# Pairing a minibinder with the edge strand of a thioesterase

An exposed β-strand poses an awkward chemical problem. Its backbone amides and carbonyls can hydrogen-bond to a partner, but water already satisfies them, so a binder must offer good geometry along with side chains that suit the surroundings. The site on this Flavobacteriales thioesterase consisted of such a strand, neighboring loops and a small piece of helix.

Target sequence: MAAFQQFSDGTRHVHQLRVRYADTDCMNMVYHGTYAAYLEAARVELLRDAGWVYAELERAGLLLPVVQLNLTYKKPARYDQELSIRTHILAEPTTKLNLRSEVFHGDDLLAIGDVFLVFVDAKSGRPCRPPKGMAEKMRSLGLIAP

Starting sequence of the 76-residue minibinder: SRRLPVRQLDVPPDPDFPESSVRVRLDADGNVVVRVRGVNVRVLAAPFEPIPGGVELNLTFEIAGRRRRLRARLRN

Here is the predicted structure of the unmutated complex.
Amino acid sequence: MAAFQQFSDGTRHVHQLRVRYADTDCMNMVYHGTYAAYLEAARVELLRDAGWVYAELERAGLLLPVVQLNLTYKKPARYDQELSIRTHILAEPTTKLNLRSEVFHGDDLLAIGDVFLVFVDAKSGRPCRPPKGMAEKMRSLGLIAP
Amino acid sequence: SRRLPVRQLDVPPDPDFPESSVRVRLDADGNVVVRVRGVNVRVLAAPFEPIPGGVELNLTFEIAGRRRRLRARLRN
């Protein structure tokens, strides 16, 4: 329900979190960028809310390593801010899963992360297809960019 | 100053993981962009702050679980 929200430019998965001291290198200083960990949490929860628990996929021999990450930092996040991470899928999932996450504090866009992942069969070590029905589910949720 | 900012900095390749790469830059709009490739690379933190002539980025990342740090002075 609250996890998938409609915006003017499409549906996004929304993950909320609060910036902790553990997320910063310096106490009482402006924190600027552990966004990669935030993006990981957001995509794990996106998959869960769509019907796939990542830990179960791994136990079943399906890995999803990150092969490329582009982080664009616009403004720093600060300790104790509540962040909303809005995630959608850049193209139809195939052996690749390409995500865009936008990190907001209120109406302020703080960062953009493009995360490029590949489904890998753990036994063979080779790229493989996504779980059955995943592309159809992501499309039905409206998460795939036009 | 001690070091002049650069538009882009490529981290020297790790000979044990030559397919892995880390690049940092400041784009035309003033955004800090961190680009990583490779299954063994994970960005842990990328704080930055303004300096004369650009920004100073303090990147913390891992290659194959080994933690690395990079300080880069960037301009657009």
């Amino acid at each position: 329900m609250a996890a998938f929200q409609q915006f003017s430019d499409g549906t996004r998965h929304v993950h909320q979190l609060r910036v902790r001291y553990a997320d910063t290198d310096c106490m009482n200083m402006v924190y600027h960028g552990t966004y990669a960990a935030y993006l990981e949490a957001a995509r794990v929860e996106l998959l869960r809310d769509a019907g796939w628990v990542y830990a179960e996929l791994e136990r079943a021999g399906l890995l999803l390593p990150v092969v490329q990450l582009n982080l664009t930092y616009k403004k720093p996040a600060r300790y104790d801010q509540e962040l909303s991470i809005r995630t959608h899928i850049l193209a139809e999932p195939t052996t690749k899963l390409n995500l865009r996450s936008e990190v907001f504090h209120g109406d302020d866009l703080l960062a953009i992360g493009d995360v490029f992942l590949v489904f890998v069969d753990a036994k063979s070590g080779r790229p493989c297809r996504p779980p059955k029905g995943m592309a159809e589910k992501m499309r039905s949720l409206g998460l795939i960019a036009p | 100053s001690r070091r002049l900012p650069v538009r882009q900095l490529d981290v020297p390749p790790d000979p044990d993981f030559p397919e892995s790469s880390v690049r940092v830059r400041l784009d035309a709009d003033g955004n800090v962009v961190v680009r990583v490739r490779g299954v063994n690379v994970r960005v842990l933190a990328a704080p930055f702050e303004p300096i004369p002539g650009g920004v100073e980025l303090n990147l913390t990342f891992e290659i194959a679980g080994r933690r690395r740090r990079l300080r880069a002075r960037l301009r657009n």

All structures and effects on binding described here were computed, and none has been checked by experiment.

In the starting model, the binder's third strand ran alongside the target strand. Binder Val32, Val34, Val36 and the loop residue Gly38 made backbone hydrogen bonds with target Tyr73, Leu71, Leu69 and Val67, respectively. The binder's fourth strand reached target His32, Gly33 and Tyr73. Each mutant was made from and compared with the template, meaning the best design up to that point.

## P47Q

P47Q, in the binder's fourth strand, was predicted to be helpful and was carried forward. Proline had rested against target His32, and glutamine did the same, so the contacts did not explain the gain. Removing the proline ring frees the backbone and restores an amide hydrogen, which may have suited the strand.

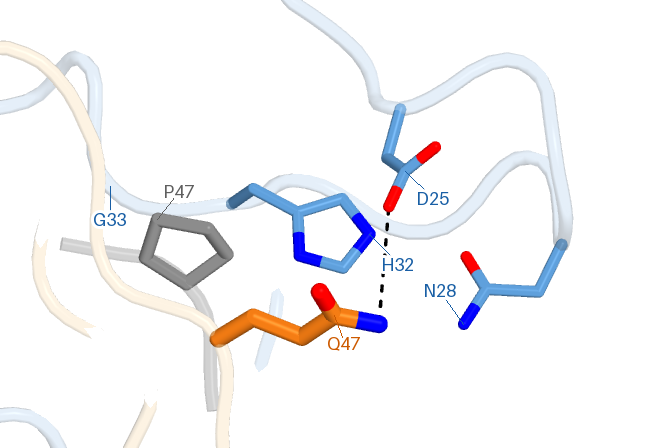
P47Q near target Asp25, Asn28, His32 and Gly33, with the old side chain in gray, the new one in orange and target residues in blue. The close-ups each come from a single predicted structure, whose polar contacts are dashed; a bond that most other predictions lack is treated as absent in the text.

## R35D and V36L

Together, R35D and V36L in the third strand were predicted to be severely damaging, and neither was kept. In the template, binder Arg35 lay against target Gln68 and Asn70, while binder Val36 paired with the backbone of target Leu69. The mutant could not be placed reliably on the target. Aspartate is short, reverses the charge and is a poor strand former, making it a plausible cause, although this pair could not separate the two mutations.

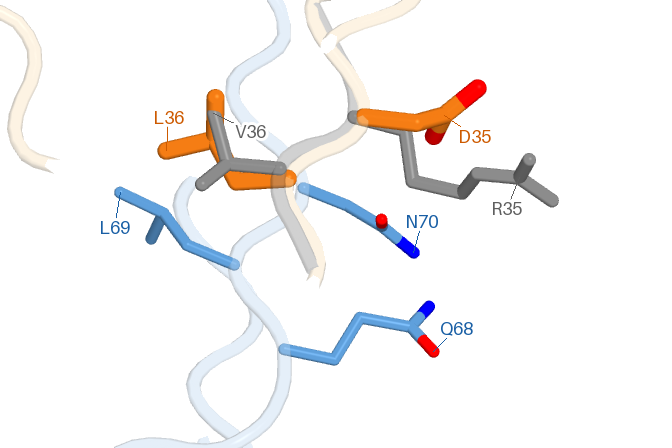
R35D and V36L, laid onto the template's pose, beside target Gln68, Leu69 and Asn70.

## V41I

The V41I mutant was expected to be a stronger binder and became the template. Valine at this fourth-strand position had made no consistent contact. Isoleucine formed a backbone hydrogen bond with target Val66 and lay along the target from Val66 through Leu69. Binder Asn40 also gained a backbone bond to Val66, and binder Val43 and Phe48 met target Leu69 and His32, respectively. Such widespread changes suggested that the whole segment had settled closer to the target.

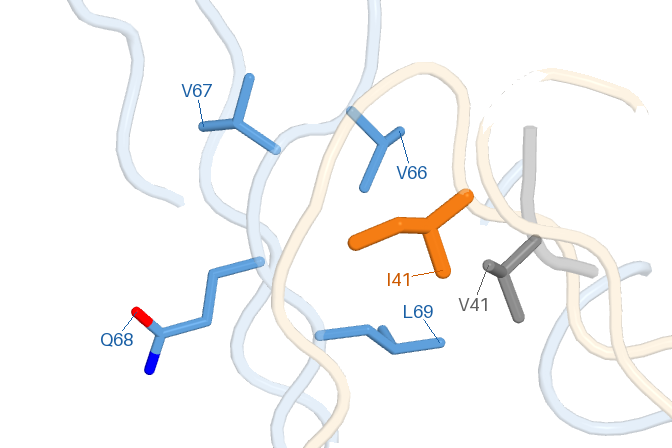
V41I beside target Val66, Val67, Gln68 and Leu69.

## A45F

A45F was predicted to be harmful and was dropped. The fourth-strand alanine had only grazed target Tyr31 and Gly33. Phenylalanine made fuller contact with Tyr31, but binder Val34 lost target Tyr73 and binder Val43 lost target Leu69. Accommodating the ring may have disturbed more useful packing elsewhere.

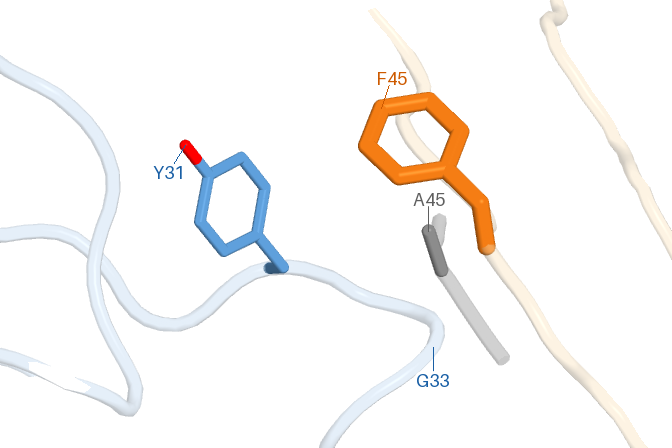
A45F with target Tyr31 and Gly33.

## V43M and A46H

The fourth-strand pair V43M and A46H was predicted to be neutral, leaving the template unchanged. Methionine kept valine's contacts with target Ala36 and Leu69 and added Leu71. Binder Ala46 had made backbone bonds with target His32 and Gly33, whereas histidine bonded to the Gly33 backbone and touched target Gly33, Thr34, Tyr35 and Tyr73. The broader contact brought no net benefit, perhaps because gains and losses canceled.

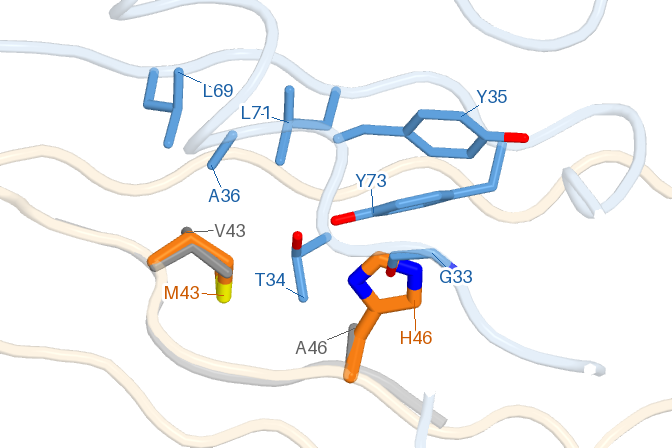
V43M and A46H among target Gly33, Thr34, Tyr35, Ala36, Leu69, Leu71 and Tyr73.

## I41G and Q47R

Combining I41G with Q47R was predicted to be strongly deleterious, so the template stood. Arginine turned a marginal contact with target Asp25 into a salt bridge. Glycine, however, lost the backbone bond to target Val66 and nearly all of isoleucine's packing, and binder Val43 parted from target Leu69. A flexible glycine may have loosened the fourth strand beyond what a salt bridge could repay, though neither mutation was tested alone.

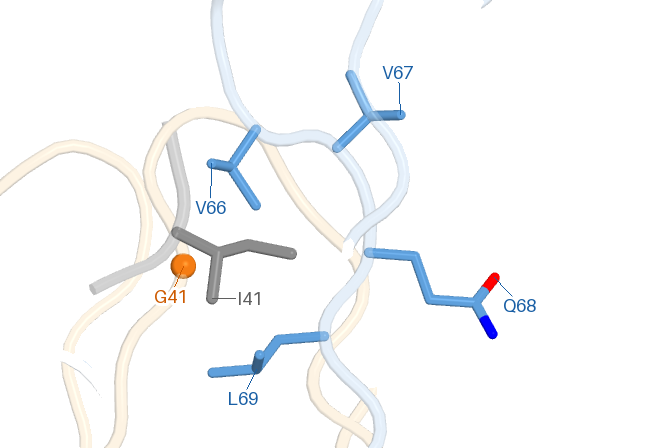
I41G alongside target Val66 through Leu69.

## N31E and L44F

A much weaker binder was expected from N31E with L44F, and both were discarded. Binder Asn31, in the third strand, had touched target Thr72 and Lys74; glutamate formed a salt bridge with Lys74 but gave up Thr72. Binder position 44 merely skimmed the target as either leucine or phenylalanine, and binder Ile41 lost target Leu69. These modest shifts did not clearly explain so large a penalty or assign it to either mutation.

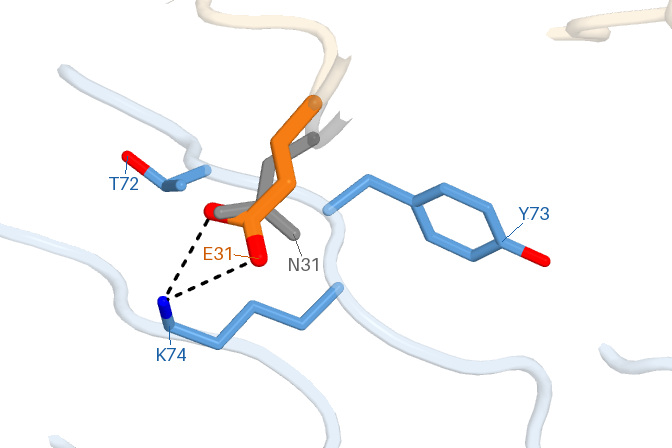
N31E near target Thr72, Tyr73 and Lys74.

## I41F

On its own, I41F was predicted to be highly damaging and was not retained. Of isoleucine's target partners, phenylalanine kept only Leu69. Binder residues 40 and 41 lost their backbone bonds to target Val66, binder Ala46 lost its bond to target Gly33, and binder Val43 left Leu69. The ring was probably too bulky to let the fourth strand lie close.

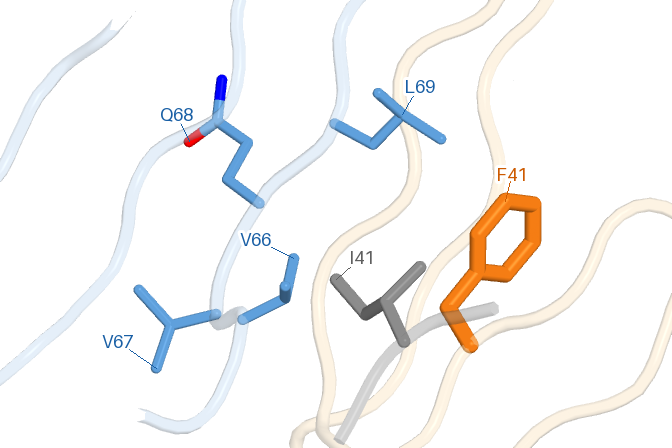
I41F with target Val66, Val67, Gln68 and Leu69.

## R37L

R37L, in the third strand, was predicted to be deleterious and was set aside. Arginine had both leaned on target Gln68 and hydrogen-bonded to it. Leucine preserved the packing, but its side chain cannot form that bond, and binder Ala46 also lost its backbone bond to target Gly33. The target's glutamine appeared to favor a polar partner.

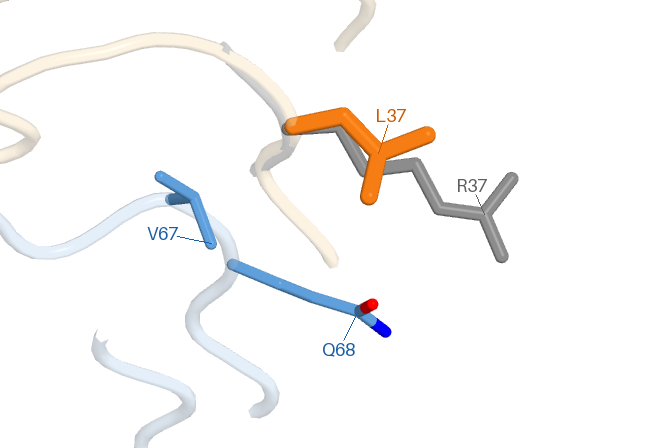
R37L next to target Val67 and Gln68.

## V33Q and A46N

V33Q and A46N were predicted to be tolerated together, but offered no advantage and were not adopted. In the third strand, valine had brushed target Leu71 and Thr72, and glutamine sat more fully against Thr72. Asparagine replaced alanine's backbone pairing with target His32 and Gly33 by a hydrogen bond to the His32 backbone. This end of the interface seemed to accept more than one arrangement.

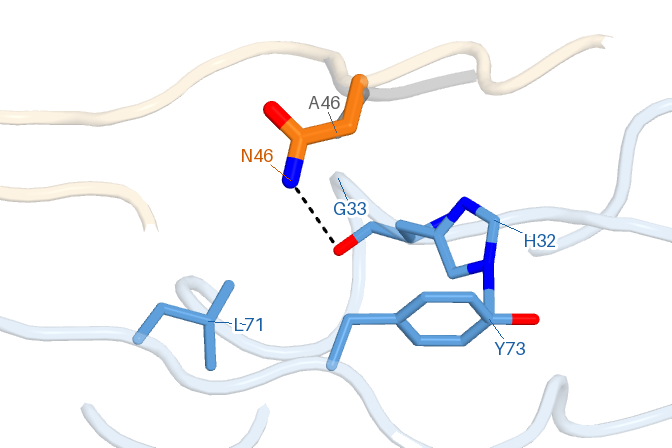
A46N with target His32, Gly33, Leu71 and Tyr73.

## V43A

With V43A, the design was expected to be a weaker binder, so valine stayed. Its branched side chain had nestled against target Ala36 and Leu69, whereas alanine scarcely reached those residues or Leu71. The likely cost was poorer coverage of the hydrophobic patch between the target's helix and strand.

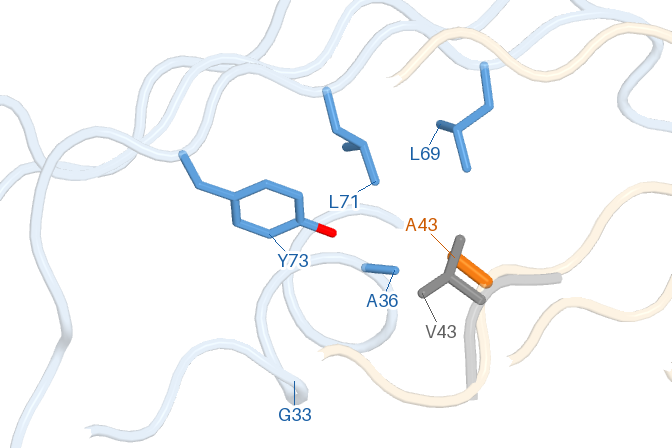
V43A among target Gly33, Ala36, Leu69, Leu71 and Tyr73.

## I41L

I41L was predicted to be harmful, and the template kept isoleucine. Leucine made the same backbone bond to target Val66 and touched the same stretch through Leu69, so the contacts left the result unexplained. Moving the side-chain branch outward by one carbon may have made the fit less comfortable.

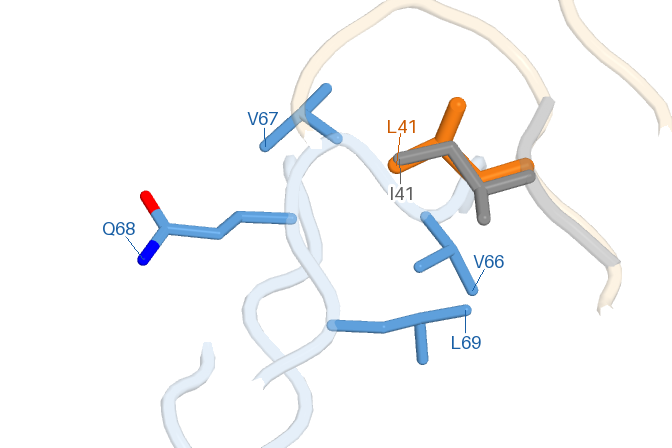
I41L beside target Val66 through Leu69.

## V33F

The third-strand mutation V33F was predicted to be very damaging and was rejected. Valine had made only glancing contact with target Leu71 and Thr72, yet with phenylalanine no dependable model of the complex emerged. Since glutamine had been tolerated here alongside A46N, the trouble may have been the rigid bulk of a ring between two backbone-paired residues.

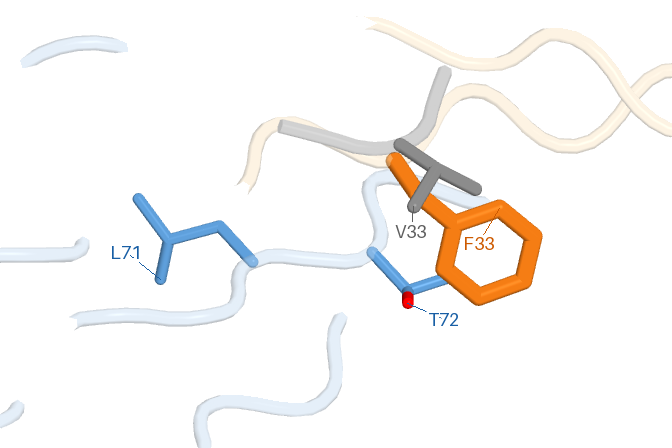
V33F, superimposed on the template's pose, near target Leu71 and Thr72.

## R37G and V39E

The mutant carrying R37G and V39E was expected to bind more weakly and went no further. Glycine lost arginine's hydrogen bond to target Gln68 and most of its packing. In the binder's loop, glutamate remained as peripheral to target Val66 as valine had been. Farther away, binder Ala46 lost its backbone bond to target Gly33 and gained one to His32. The result agreed with R37L, although a contribution from V39E could not be excluded.

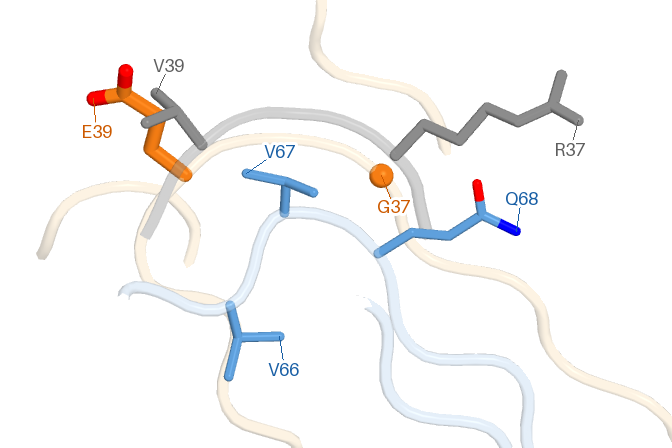
R37G and V39E with target Val66, Val67 and Gln68.

## I41A

I41A was predicted to be harmless, though it did not displace the template. Alanine gave up the packing along target Val66 through Leu69 but retained the backbone bond to Val66. That bond had been absent from both the glycine and phenylalanine mutants, suggesting that backbone placement mattered more here than the amount of side chain buried.

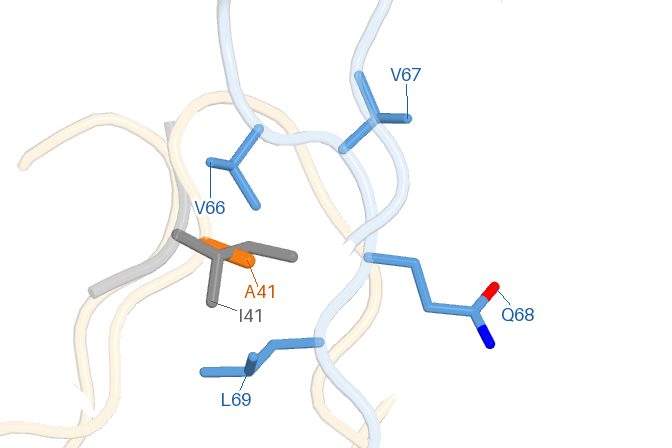
I41A near target Val66, Val67, Gln68 and Leu69.

## G38S

G38S, in the loop after the third strand, was predicted to be strongly deleterious, and glycine was retained. The backbone bond to target Val67 survived, while binder Asn40 gained contact with target Pro65 and binder Ile41 lost target Leu69. Those changes hardly accounted for the size of the effect. Glycine readily adopts backbone angles that strain other residues, and this turn may have depended on them.

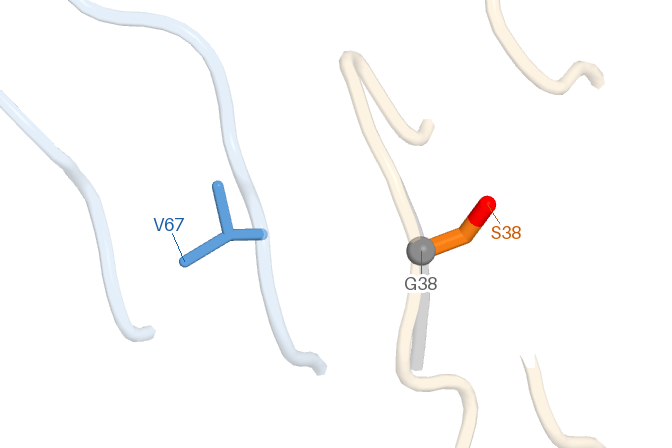
G38S beside target Val67.

## V36L and V39P

V36L with V39P was predicted to be beneficial, and this mutant became the template. Leucine kept the backbone bond to target Leu69 and added hydrophobic contact with that residue. Proline, like valine before it, only brushed target Val66, but may have stiffened the binder's loop in a useful shape. Either mutation could have supplied the gain. Leucine's acceptability here also pointed toward R35D as the likelier problem in the earlier pair.

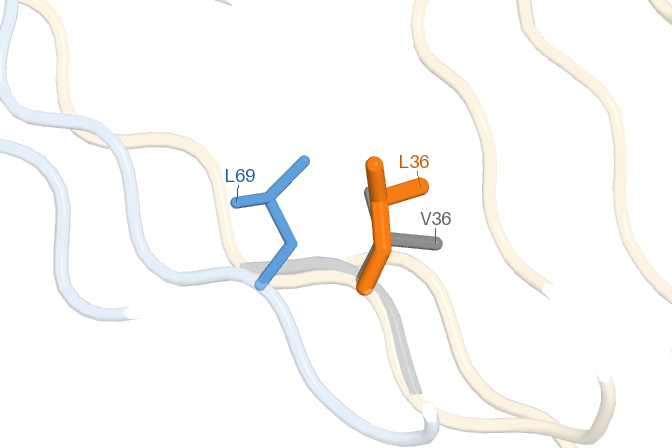
V36L with target Leu69.

## I41V

In the new template, the reversion I41V was predicted to be neutral, and isoleucine stayed. Valine touched target Val66 and Gln68 but no longer Val67 or Leu69, while binder Val43 gained target Leu71. Unlike the starting valine, it held the backbone bond to Val66. The mutations at binder positions 36 and 39 may have helped seat this segment, making isoleucine less important.

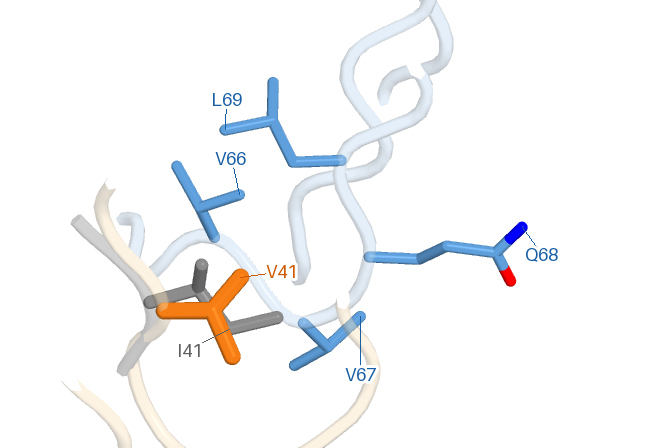
I41V alongside target Val66 through Leu69.

## R37G and L59V

Pairing R37G with L59V was predicted to be harmful, and neither was carried forward. Glycine again lost the hydrogen bond to target Gln68, and binder Asn31 and Leu36 lost their packing against target Thr72 and Leu69, respectively. Position 59, in the binder's fifth strand, had no persistent target contact with either side chain. Losing arginine was the simpler explanation, although L59V might have affected the binder's own fold.

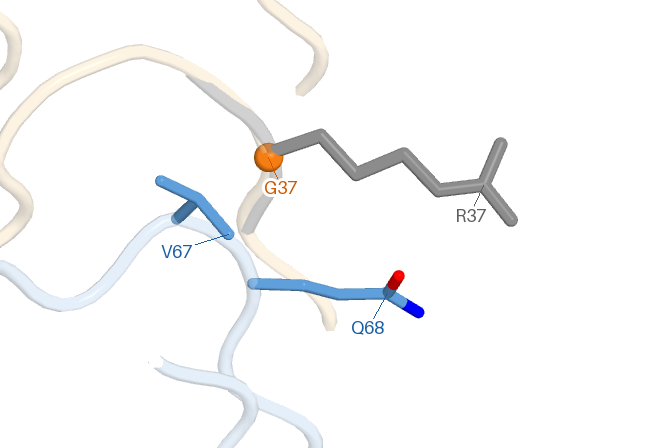
R37G near target Val67 and Gln68.

## The best design and what the target favored

The best design carried V36L, V39P, V41I and P47Q. It was expected to be a much stronger binder than the starting design, and its interface was modeled with confidence.

Final sequence: SRRLPVRQLDVPPDPDFPESSVRVRLDADGNVVVRLRGPNIRVLAAQFEPIPGGVELNLTFEIAGRRRRLRARLRN

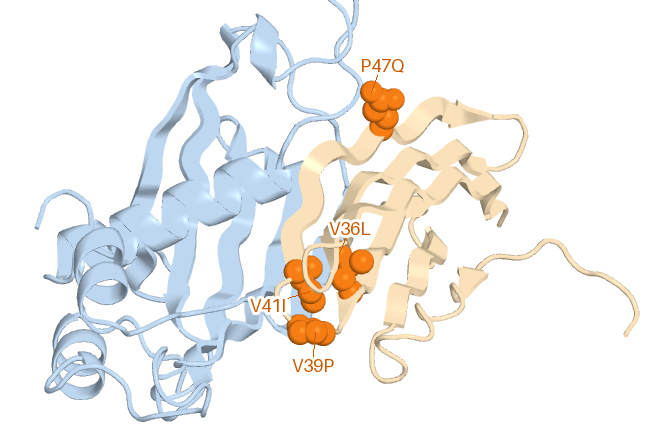
The whole final complex, with the target in pale blue, the binder in pale orange and side chains that differ from the start as orange spheres.

Above all, the predictions favored continuous backbone pairing, with binder Val32, Val34, Leu36 and Gly38 bonded to target Tyr73, Leu71, Leu69 and Val67, and binder Asn40 and Ile41 extending the pairing to target Val66. Around that framework they favored medium-sized hydrophobic side chains near target Leu69: leucine at binder position 36, in company with Pro39, and valine or possibly methionine at 43. Binder Val32, Val34 and Phe48 covered target Tyr73, although they were never varied.

Binder position 37 did best with arginine, which could hydrogen-bond to target Gln68, and position 38 with glycine. Position 41 seemed to need a side chain that allowed the backbone to reach target Val66. Isoleucine, alanine and, in the later template, valine all served, while leucine fell short despite keeping the bond. Glutamine was preferred to proline at binder position 47, and position 46 appeared permissive in the pairs tested.

The predictions argued against phenylalanine at binder positions 33, 41 and 45, against trimming Val43, and against replacing Arg37 or Gly38. Aspartate at 35 and glycine at 41 were also suspect, though seen only in double mutants. New salt bridges at the rim did not rescue the mutants that carried them, and the designs predicted to bind best kept the strands paired and target Leu69 covered.